# Mutating a nanobody against a putative Chitinophagaceae antitoxin

The target is a putative toxin-antitoxin system antitoxin component (TIGR02293 family) from Chitinophagaceae.

Target sequence: MSAATNTKISLFNQYEKELSNPIAMVMKAAEGLAVSVFDEIIRISALNKNQLAAFIDATPKTIDNYRMRQHKLGRIESEQLLQLMALYKKGQEIFGDSEALNQWLKQPASGLGGIIPFDLLYTQGGINLVIEELLRIEYGALA

Starting nanobody, numbered sequentially: DVQLQASGGGSVQAGGSLRLSCVASQNSSIFITMGWYRQVPGSQRERVALITSSSIRYAGSVEGRFTISRDNAKNSIYLQMNNLKPEDSAVYYCRALRDRIYWGQGTQVTVSS

Co-folded model of the target and the binder:
């Protein structure tokens, strides 16, 4: 399934424990993520910097300041980034790639009462609702 | 309403080839993702191949032997299956994804040794 088996990457592999274990995710968020994780999520999601910053209630300038000062991101921002990472991991599994997932995220979703999933990604609860819808889509695919 | 019609299954000896077809009742360009899944009795349906506007992905067990393709003029996707092995025996399902997932009827592939 992978063409890059001998290359060490994937952000999803690096955080596999946190993405599969809610307690591990919460504990990692409490430590705070390095700003480089924000940059890596841009790469895997195909989102732009402004959009990702907005999802975690930050500005691009705030992110740049954290980078310059070598500060870790706060707990809330870190947990939101980990949840977005989980969303993109699951979405890539279902849709094939992030561009395909983003197409779905930008359209009204019938399983979410016609809400556009992108509009939910500003809060932890909203991100969880979208992840749950992806799981329902995946479950229906197996039936 | 979306309907998917899968066809092309059958029986073949190991090393043989089959080509599966899936025709959508609507313009297939509206689907974000299309693909093929397969299921062996007693197991979960597993992904075989996916096609998007940007990429094609295969299960590792079929990479190099199977080729998915898409013909939007015919509202169809295809799965060319070469060098078939007994472990490829399964019911194959066409899948399309837009706002939700749509499934076709299964088509049986049986590969004898």
């Amino acid at each position: 399934m992978s063409a890059a088996t001998n290359t060490k990457i994937s952000l999803f592999n690096q955080y596999e424990k946190e993405l599969s274990n809610p307690i591990a995710m919460v504990m990692k968020a409490a430590e705070g993520l390095a700003v480089s994780v924000f940059d890596e999520i841009i790469r895997i999601s195909a989102l732009n910097k402004n959009q990702l910053a907005a999802f975690i209630d930050a500005t691009p300038k705030t992110i740049d300041n954290y980078r310059m000062r070598q500060h870790k991101l706060g707990r809330i921002e870190s947990e939101q980034l980990l949840q977005l990472m989980a969303l993109y991991k699951k979405g890539q599994e279902i849709f094939g790639d992030s561009e395909a997932l983003n197409q779905w995220l930008k359209q009204p979703a019938s399983g979410l009462g016609g809400i556009i999933p992108f509009d939910l990604l500003y809060t932890q609860g909203g991100i969880n609702l979208v992840i749950e819808e992806l799981l329902r889509i995946e479950y229906g695919a197996l039936a | 309403d979306v309907q998917l019609q899968a066809s092309g299954g059958g029986s073949v000896q190991a090393g043989g080839s089959l080509r599966l077809s899936c025709v959508a009742s609507q313009n297939s360009s509206i689907f974000i993702t299309m693909g093929w899944y397969r299921q062996v009795p007693g197991s979960q349906r597993e992904r075989v191949a996916l096609i998007t506007s940007s990429s094609i992905r295969y299960a590792g067990s079929v990479e190099g032997r199977f080729t998915i393709s898409r013909d939007n003029a015919k509202n169809s996707i295809y799965l060319q299956m070469n060098n078939l092995k007994p472990e490829d025996s399964a019911v194959y399902y066409c899948r399309a994804l837009r706002d939700r997932i749509y499934w076709g009827q299964g088509t049986q592939v049986t590969v004898s040794s």

All structures and binding effects here are computed rather than measured.

## Trial 1: L50E

The L50E variant's predicted binding outperforms the starting design. In CDR2, leucine only grazes target F95 and G96, and glutamate only grazes target I94 and G96. A polar side chain may suit this loosely packed spot in the current pose, but the contacts do not explain the gain. The variant becomes the baseline.

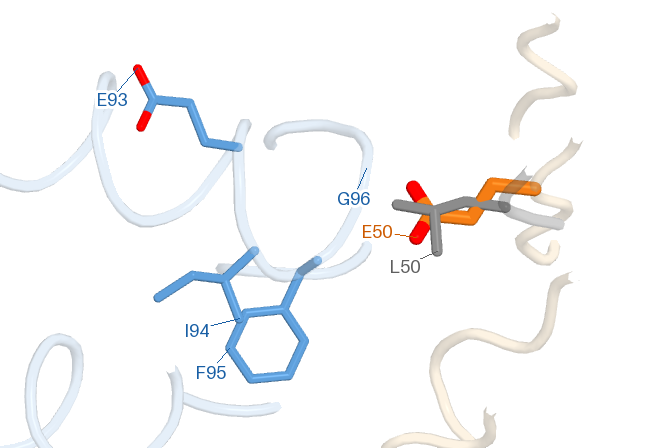
L50E, with the old side chain gray, the new one orange, and target E93, I94, F95 and G96 blue. Dashes in these pictures mark polar contacts in a single prediction; the discussion ignores those that don't recur across predictions.

## Trial 2: I32H, T33Y

I32H with T33Y is likely a major setback. In the baseline's CDR1, I32 nestles against target F95, A100, Q103 and W104, while T33 rests on target F95 and hydrogen-bonds to its backbone. The variant has no reliable pose. Polar histidine or bulky tyrosine could each disrupt this largely hydrophobic patch.

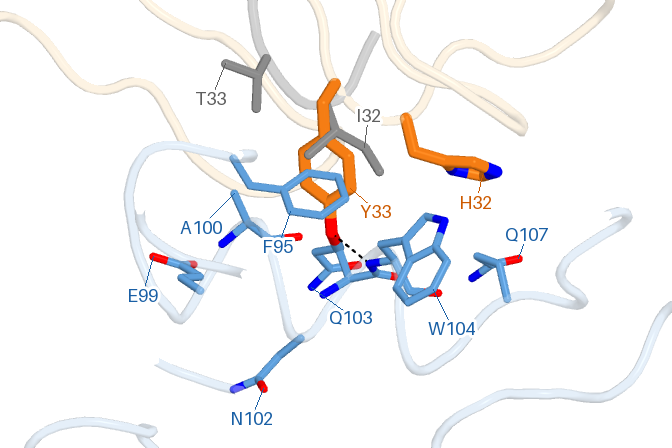
I32H and T33Y beside target F95, A100, Q103 and W104.

## Trial 3: T52Y, L97W, I101M

The binder bearing these three mutations is predicted to stick far worse than the baseline. Beforehand, CDR2's T52 hydrogen-bonds to target D97 and touches target A100. In CDR3, L97 covers target I94 and F95, and I101 meets target I137 and A141. The variant cannot be placed confidently, perhaps because the new rings crowd the interface.

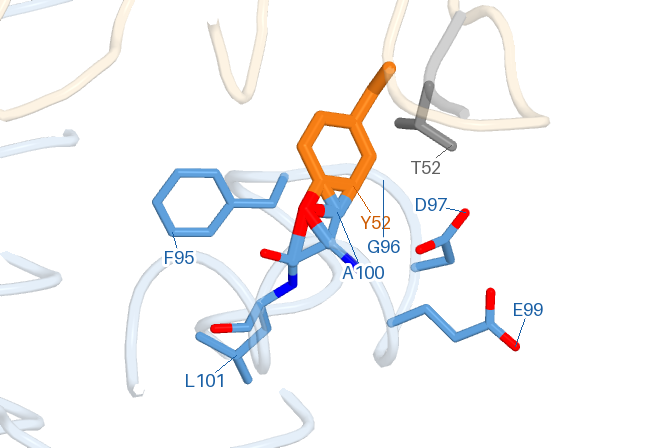
T52Y near target F95, D97 and A100.

## Trial 4: R57T

Logged R57T. Predicted affinity: worsened. The CDR2 arginine hydrogen-bonds to the backbone of target E93 and lies against target G96. Threonine keeps no lasting contact, probably because it is too short to reach. R57 stays.

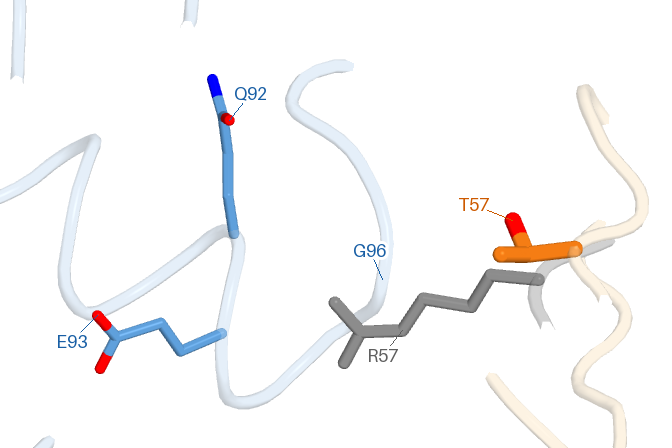
R57T with target Q92, E93 and G96.

## Trial 5: S55Y, R57S, I101Y

This variant's modelled binding falls far below the baseline's. The mutations replace S55, which hydrogen-bonds to target D97, along with R57, which reaches the target E93 backbone, and I101, which sits on target I137 and A141. No dependable pose emerges. Shortening R57 plausibly contributes, as in trial 4, though either tyrosine may add to the loss.

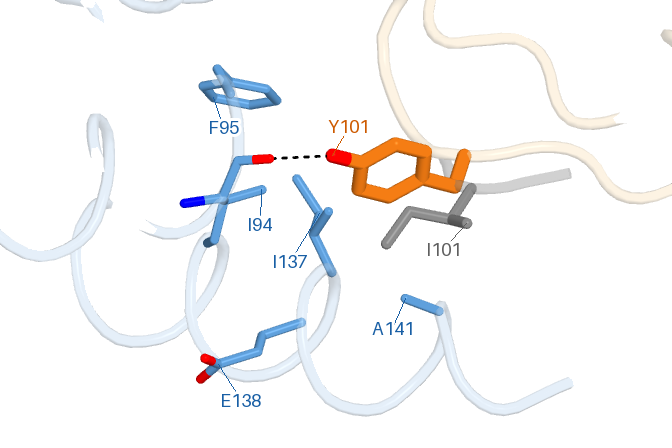
I101Y near target I137, E138 and A141.

## Trial 6: I32M

I32M is likely a setback. Methionine meets the same target residues as isoleucine (F95, A100, Q103 and W104), so the contacts alone give no reason. Branched isoleucine may fit more snugly, or lose less freedom on binding than flexible methionine. The baseline still carries only L50E.

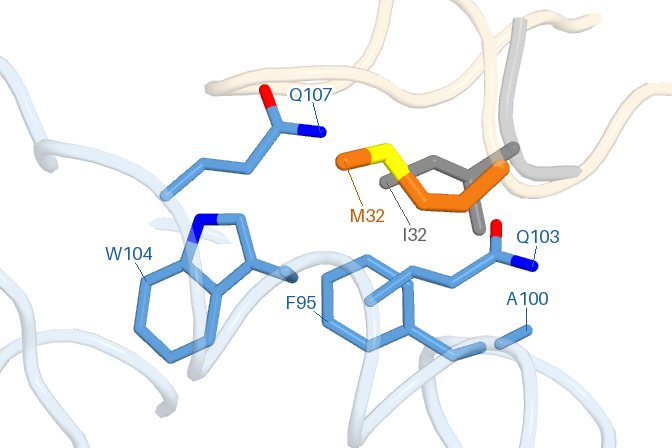
I32M against target F95, A100, Q103 and W104.

## Trial 7: L97I, R98N

The binder bearing L97I and R98N is expected to stick better than the baseline. In CDR3, position 97 still covers target I94 and F95, and position 98 still only brushes target F95 and W104. New hydrogen bonds appear elsewhere, from binder S54 to target D97 and from binder D99 to target S110. The loops may settle more favorably, but neither mutation can be credited alone. Both join L50E in the baseline.

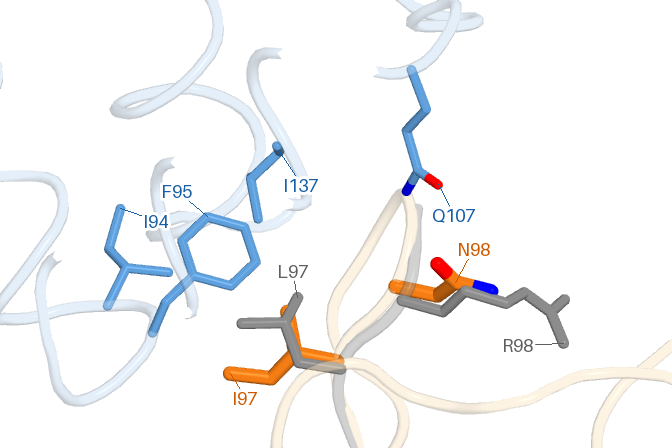
L97I and R98N with target I94, F95, Q107 and I137.

## Trial 8: T52E, I97R, D99A

Logged T52E, I97R and D99A. Computed affinity: sharply worsened. With no trustworthy pose, the old contacts offer the only clues. Glutamate at 52 could repel target D97, threonine's former partner. Arginine at 97 brings charge to hydrophobic target I94 and F95, and alanine's side chain at 99 cannot hydrogen-bond to target S110.

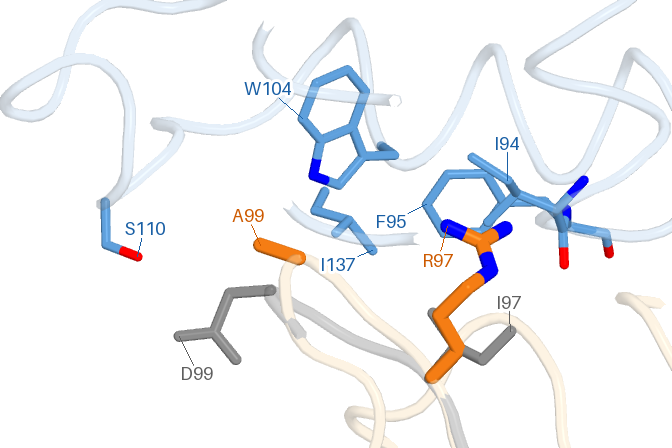
D99A and I97R laid onto the earlier design's pose, with target I94, F95, W104 and S110.

## Trial 9: S54N

The S54N variant's predicted binding parallels the baseline's. This CDR2 position loses its hydrogen bond to target D97 but still leans on target E99. The bond seems dispensable, perhaps because binder T52 also engages that aspartate. The baseline keeps S54.

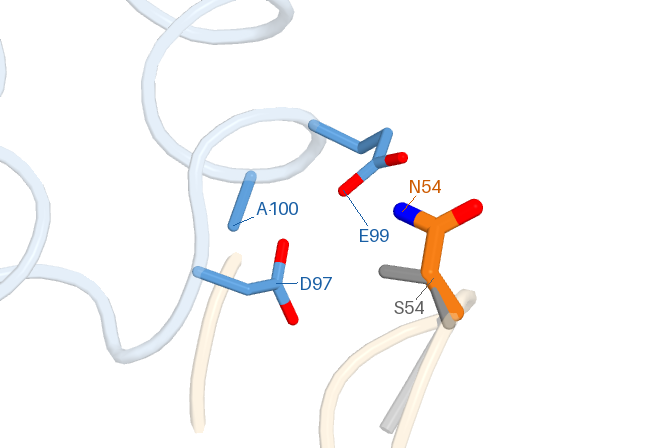
S54N beside target D97, E99 and A100.

## Trial 10: D99N

D99N is likely a wash. Aspartate's hydrogen bond to target S110 gives way to asparagine's bonds with target W104 and the target P108 backbone. A polar group of similar size apparently finds equivalent partners, so the charge seems unnecessary. The mutation is not carried forward.

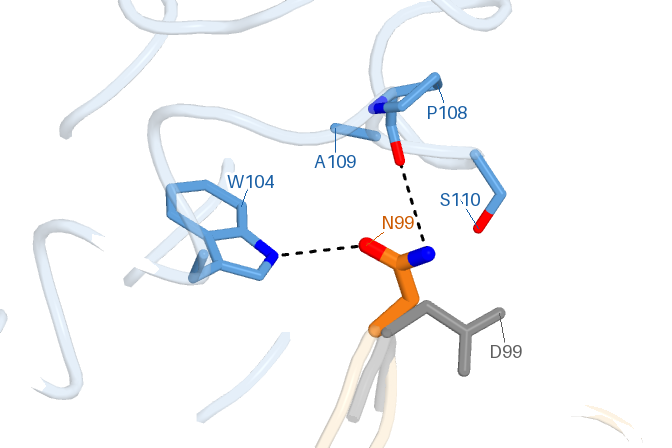
D99N with target W104, P108 and S110.

## Trial 11: E50L, S54N

The binder bearing E50L and S54N is predicted to stick worse than the baseline. Glutamate at 50 skims target I94, F95 and G96, whereas leucine skims only the glycine. Position 54 again loses its bond to target D97, while framework R47 gains one to the target E93 backbone. Since S54N alone is neutral, the return to leucine is the likelier cause, consistent with trial 1.

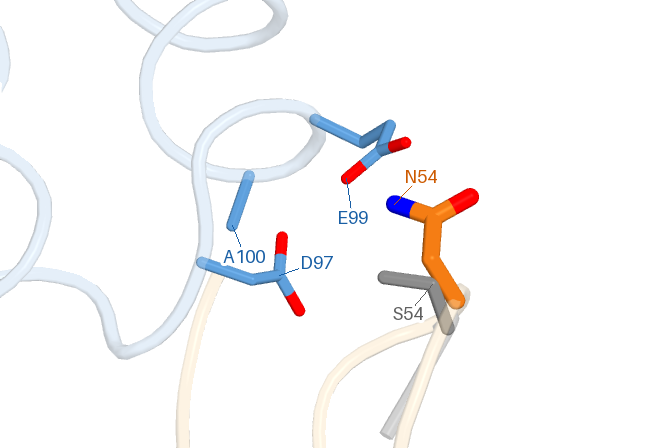
S54N near target D97, E99 and A100.

## Trial 12: D99M

Logged D99M. Modelled affinity: greatly worsened. Methionine lies against target W104 and gives up the hydrogen bond to target S110. Added contact between binder I101 and target A141 does not compensate. Position 99 appears to need polar bonding more than hydrophobic bulk.

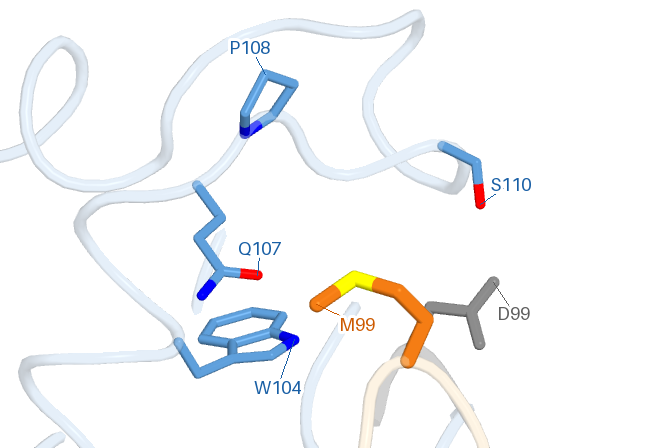
D99M with target W104, Q107, P108 and S110.

## Trial 13: D99S

The D99S variant underperforms the baseline in predicted binding. Serine loses the bond to target S110 and makes only glancing contact with target W104, S110 and I137, although binder I101 again picks up target A141. Polarity alone seems insufficient, as serine probably lacks the reach of aspartate or asparagine.

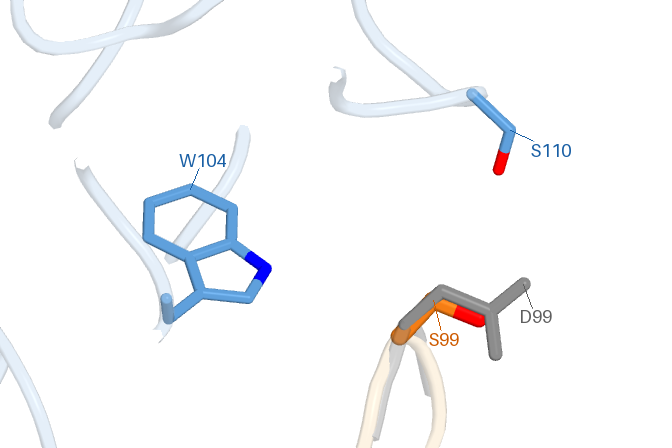
D99S beside target W104 and S110.

## Trial 14: E50H, I97F

E50H with I97F is likely a large setback. Baseline E50 lightly touches target I94, F95 and G96, and I97 packs against the first two. The variant's placement is uncertain. Two rings may overcrowd this stretch, though their effects cannot be separated. The trial 7 design remains the baseline.

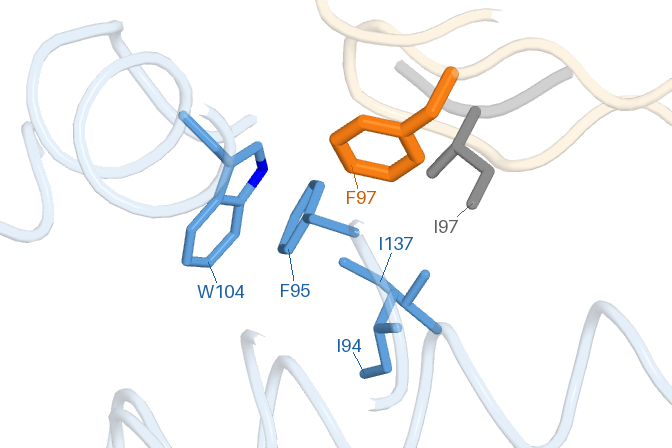
I97F near target I94, F95, W104 and I137.

## Trial 15: E50L, S54N, I101P

The binder bearing E50L, S54N and I101P is predicted to stick better than the baseline. In CDR3, isoleucine at 101 contacts target I137 and E138, and proline keeps only the former. The pose shifts: framework R45 now meets target L142, and framework R47 lies along target E93 and hydrogen-bonds to its backbone. Position 54 switches its hydrogen bond from target D97 to target E99, while position 50 stays peripheral.

Only I101P separates this variant from trial 11, so proline makes the difference in this background. It may constrain CDR3 in a way that brings the framework closer to the target. All three mutations enter the baseline.

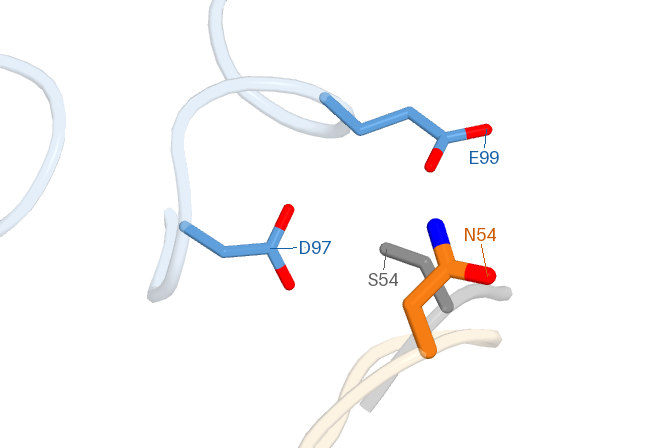
S54N with target D97 and E99.

## Trial 16: T52Y, N98T, P101L

Logged T52Y, N98T and P101L. Expected affinity: much worsened. In the baseline, T52 hydrogen-bonds to target D97, N98 now bonds to target Q107, and P101 rests on target I137. The variant finds no convincing pose. T52Y also features in trial 3's large loss, which makes it a suspect, but removing the amide or the proline could matter too.

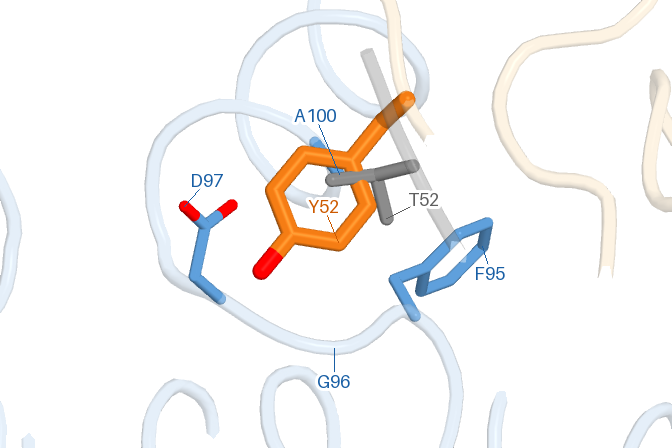
T52Y beside target F95, G96, D97 and A100.

## Trial 17: I32P, L50M, I97V

This variant's computed binding trails the baseline's by a wide margin. Beforehand, I32 covers the target patch around F95 and W104, I97 presses on target F95, and L50 brushes target E93 through G96. No reliable new contacts can be assigned. Proline may distort CDR1, and the smaller valine may loosen the packing.

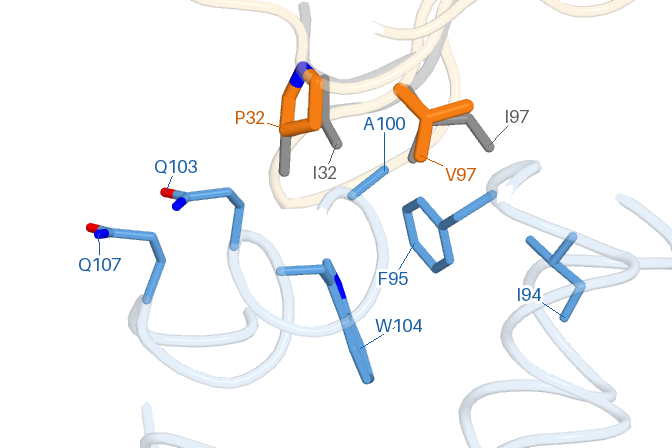
I32P and I97V with target I94, F95, A100 and W104.

## Trial 18: T33N, T52R

T33N with T52R is likely a severe setback. Both threonines combine hydrogen bonding with packing: T33 does both at target F95, while T52 bonds to target D97 and touches target A100. The variant cannot be positioned with confidence. Arginine could in principle pair with the aspartate but may be too long here, and asparagine lacks threonine's methyl group. Neither is kept.

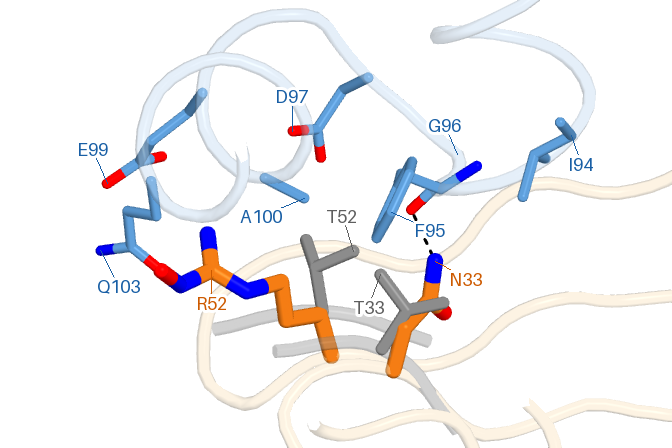
T52R and T33N near target F95, D97, E99 and A100.

## The final design

The best design comes from trial 15 and is predicted to bind far better than the start, with a confidently modelled interface. It carries S54N, L97I, R98N and I101P, with position 50 back to leucine.

Final sequence: DVQLQASGGGSVQAGGSLRLSCVASQNSSIFITMGWYRQVPGSQRERVALITSNSIRYAGSVEGRFTISRDNAKNSIYLQMNNLKPEDSAVYYCRAINDRPYWGQGTQVTVSS

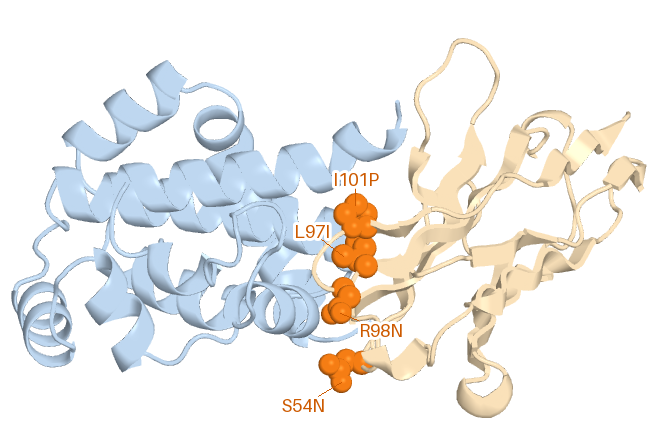
The final complex, with the target pale blue, the binder pale orange and side chains that differ from the start as orange spheres.

## What this target wants from a binder

The predictions favor compact, branched side chains around target F95: binder I32, T33 and I97. Even methionine is a poorer choice at 32.

Hydrogen bonds surround this core. Binder T52 and S55 offer small hydroxyl side chains to target D97, and position 54 accepts serine or asparagine. Binder R47, R57 and R95 reach the target backbone at E93, Q92 and I94, respectively, and R47 also forms salt bridges with target E93 and E138. Binder N98 bonds to target Q107, and position 99 favors aspartate or asparagine beside target W104 and S110.

Proline at 101, tested alongside L50 and N54, favors a pose in which framework R45 and W103 both lie against target L142. Glutamate at 50 helps in the earlier pose and is untested with P101.

The predictions argue against shortening R57 or placing serine or methionine at 99. Every variant adding aromatic bulk, or new charge at 52 or 97, also fares far worse, although each carries several mutations, so that warning applies to the combinations.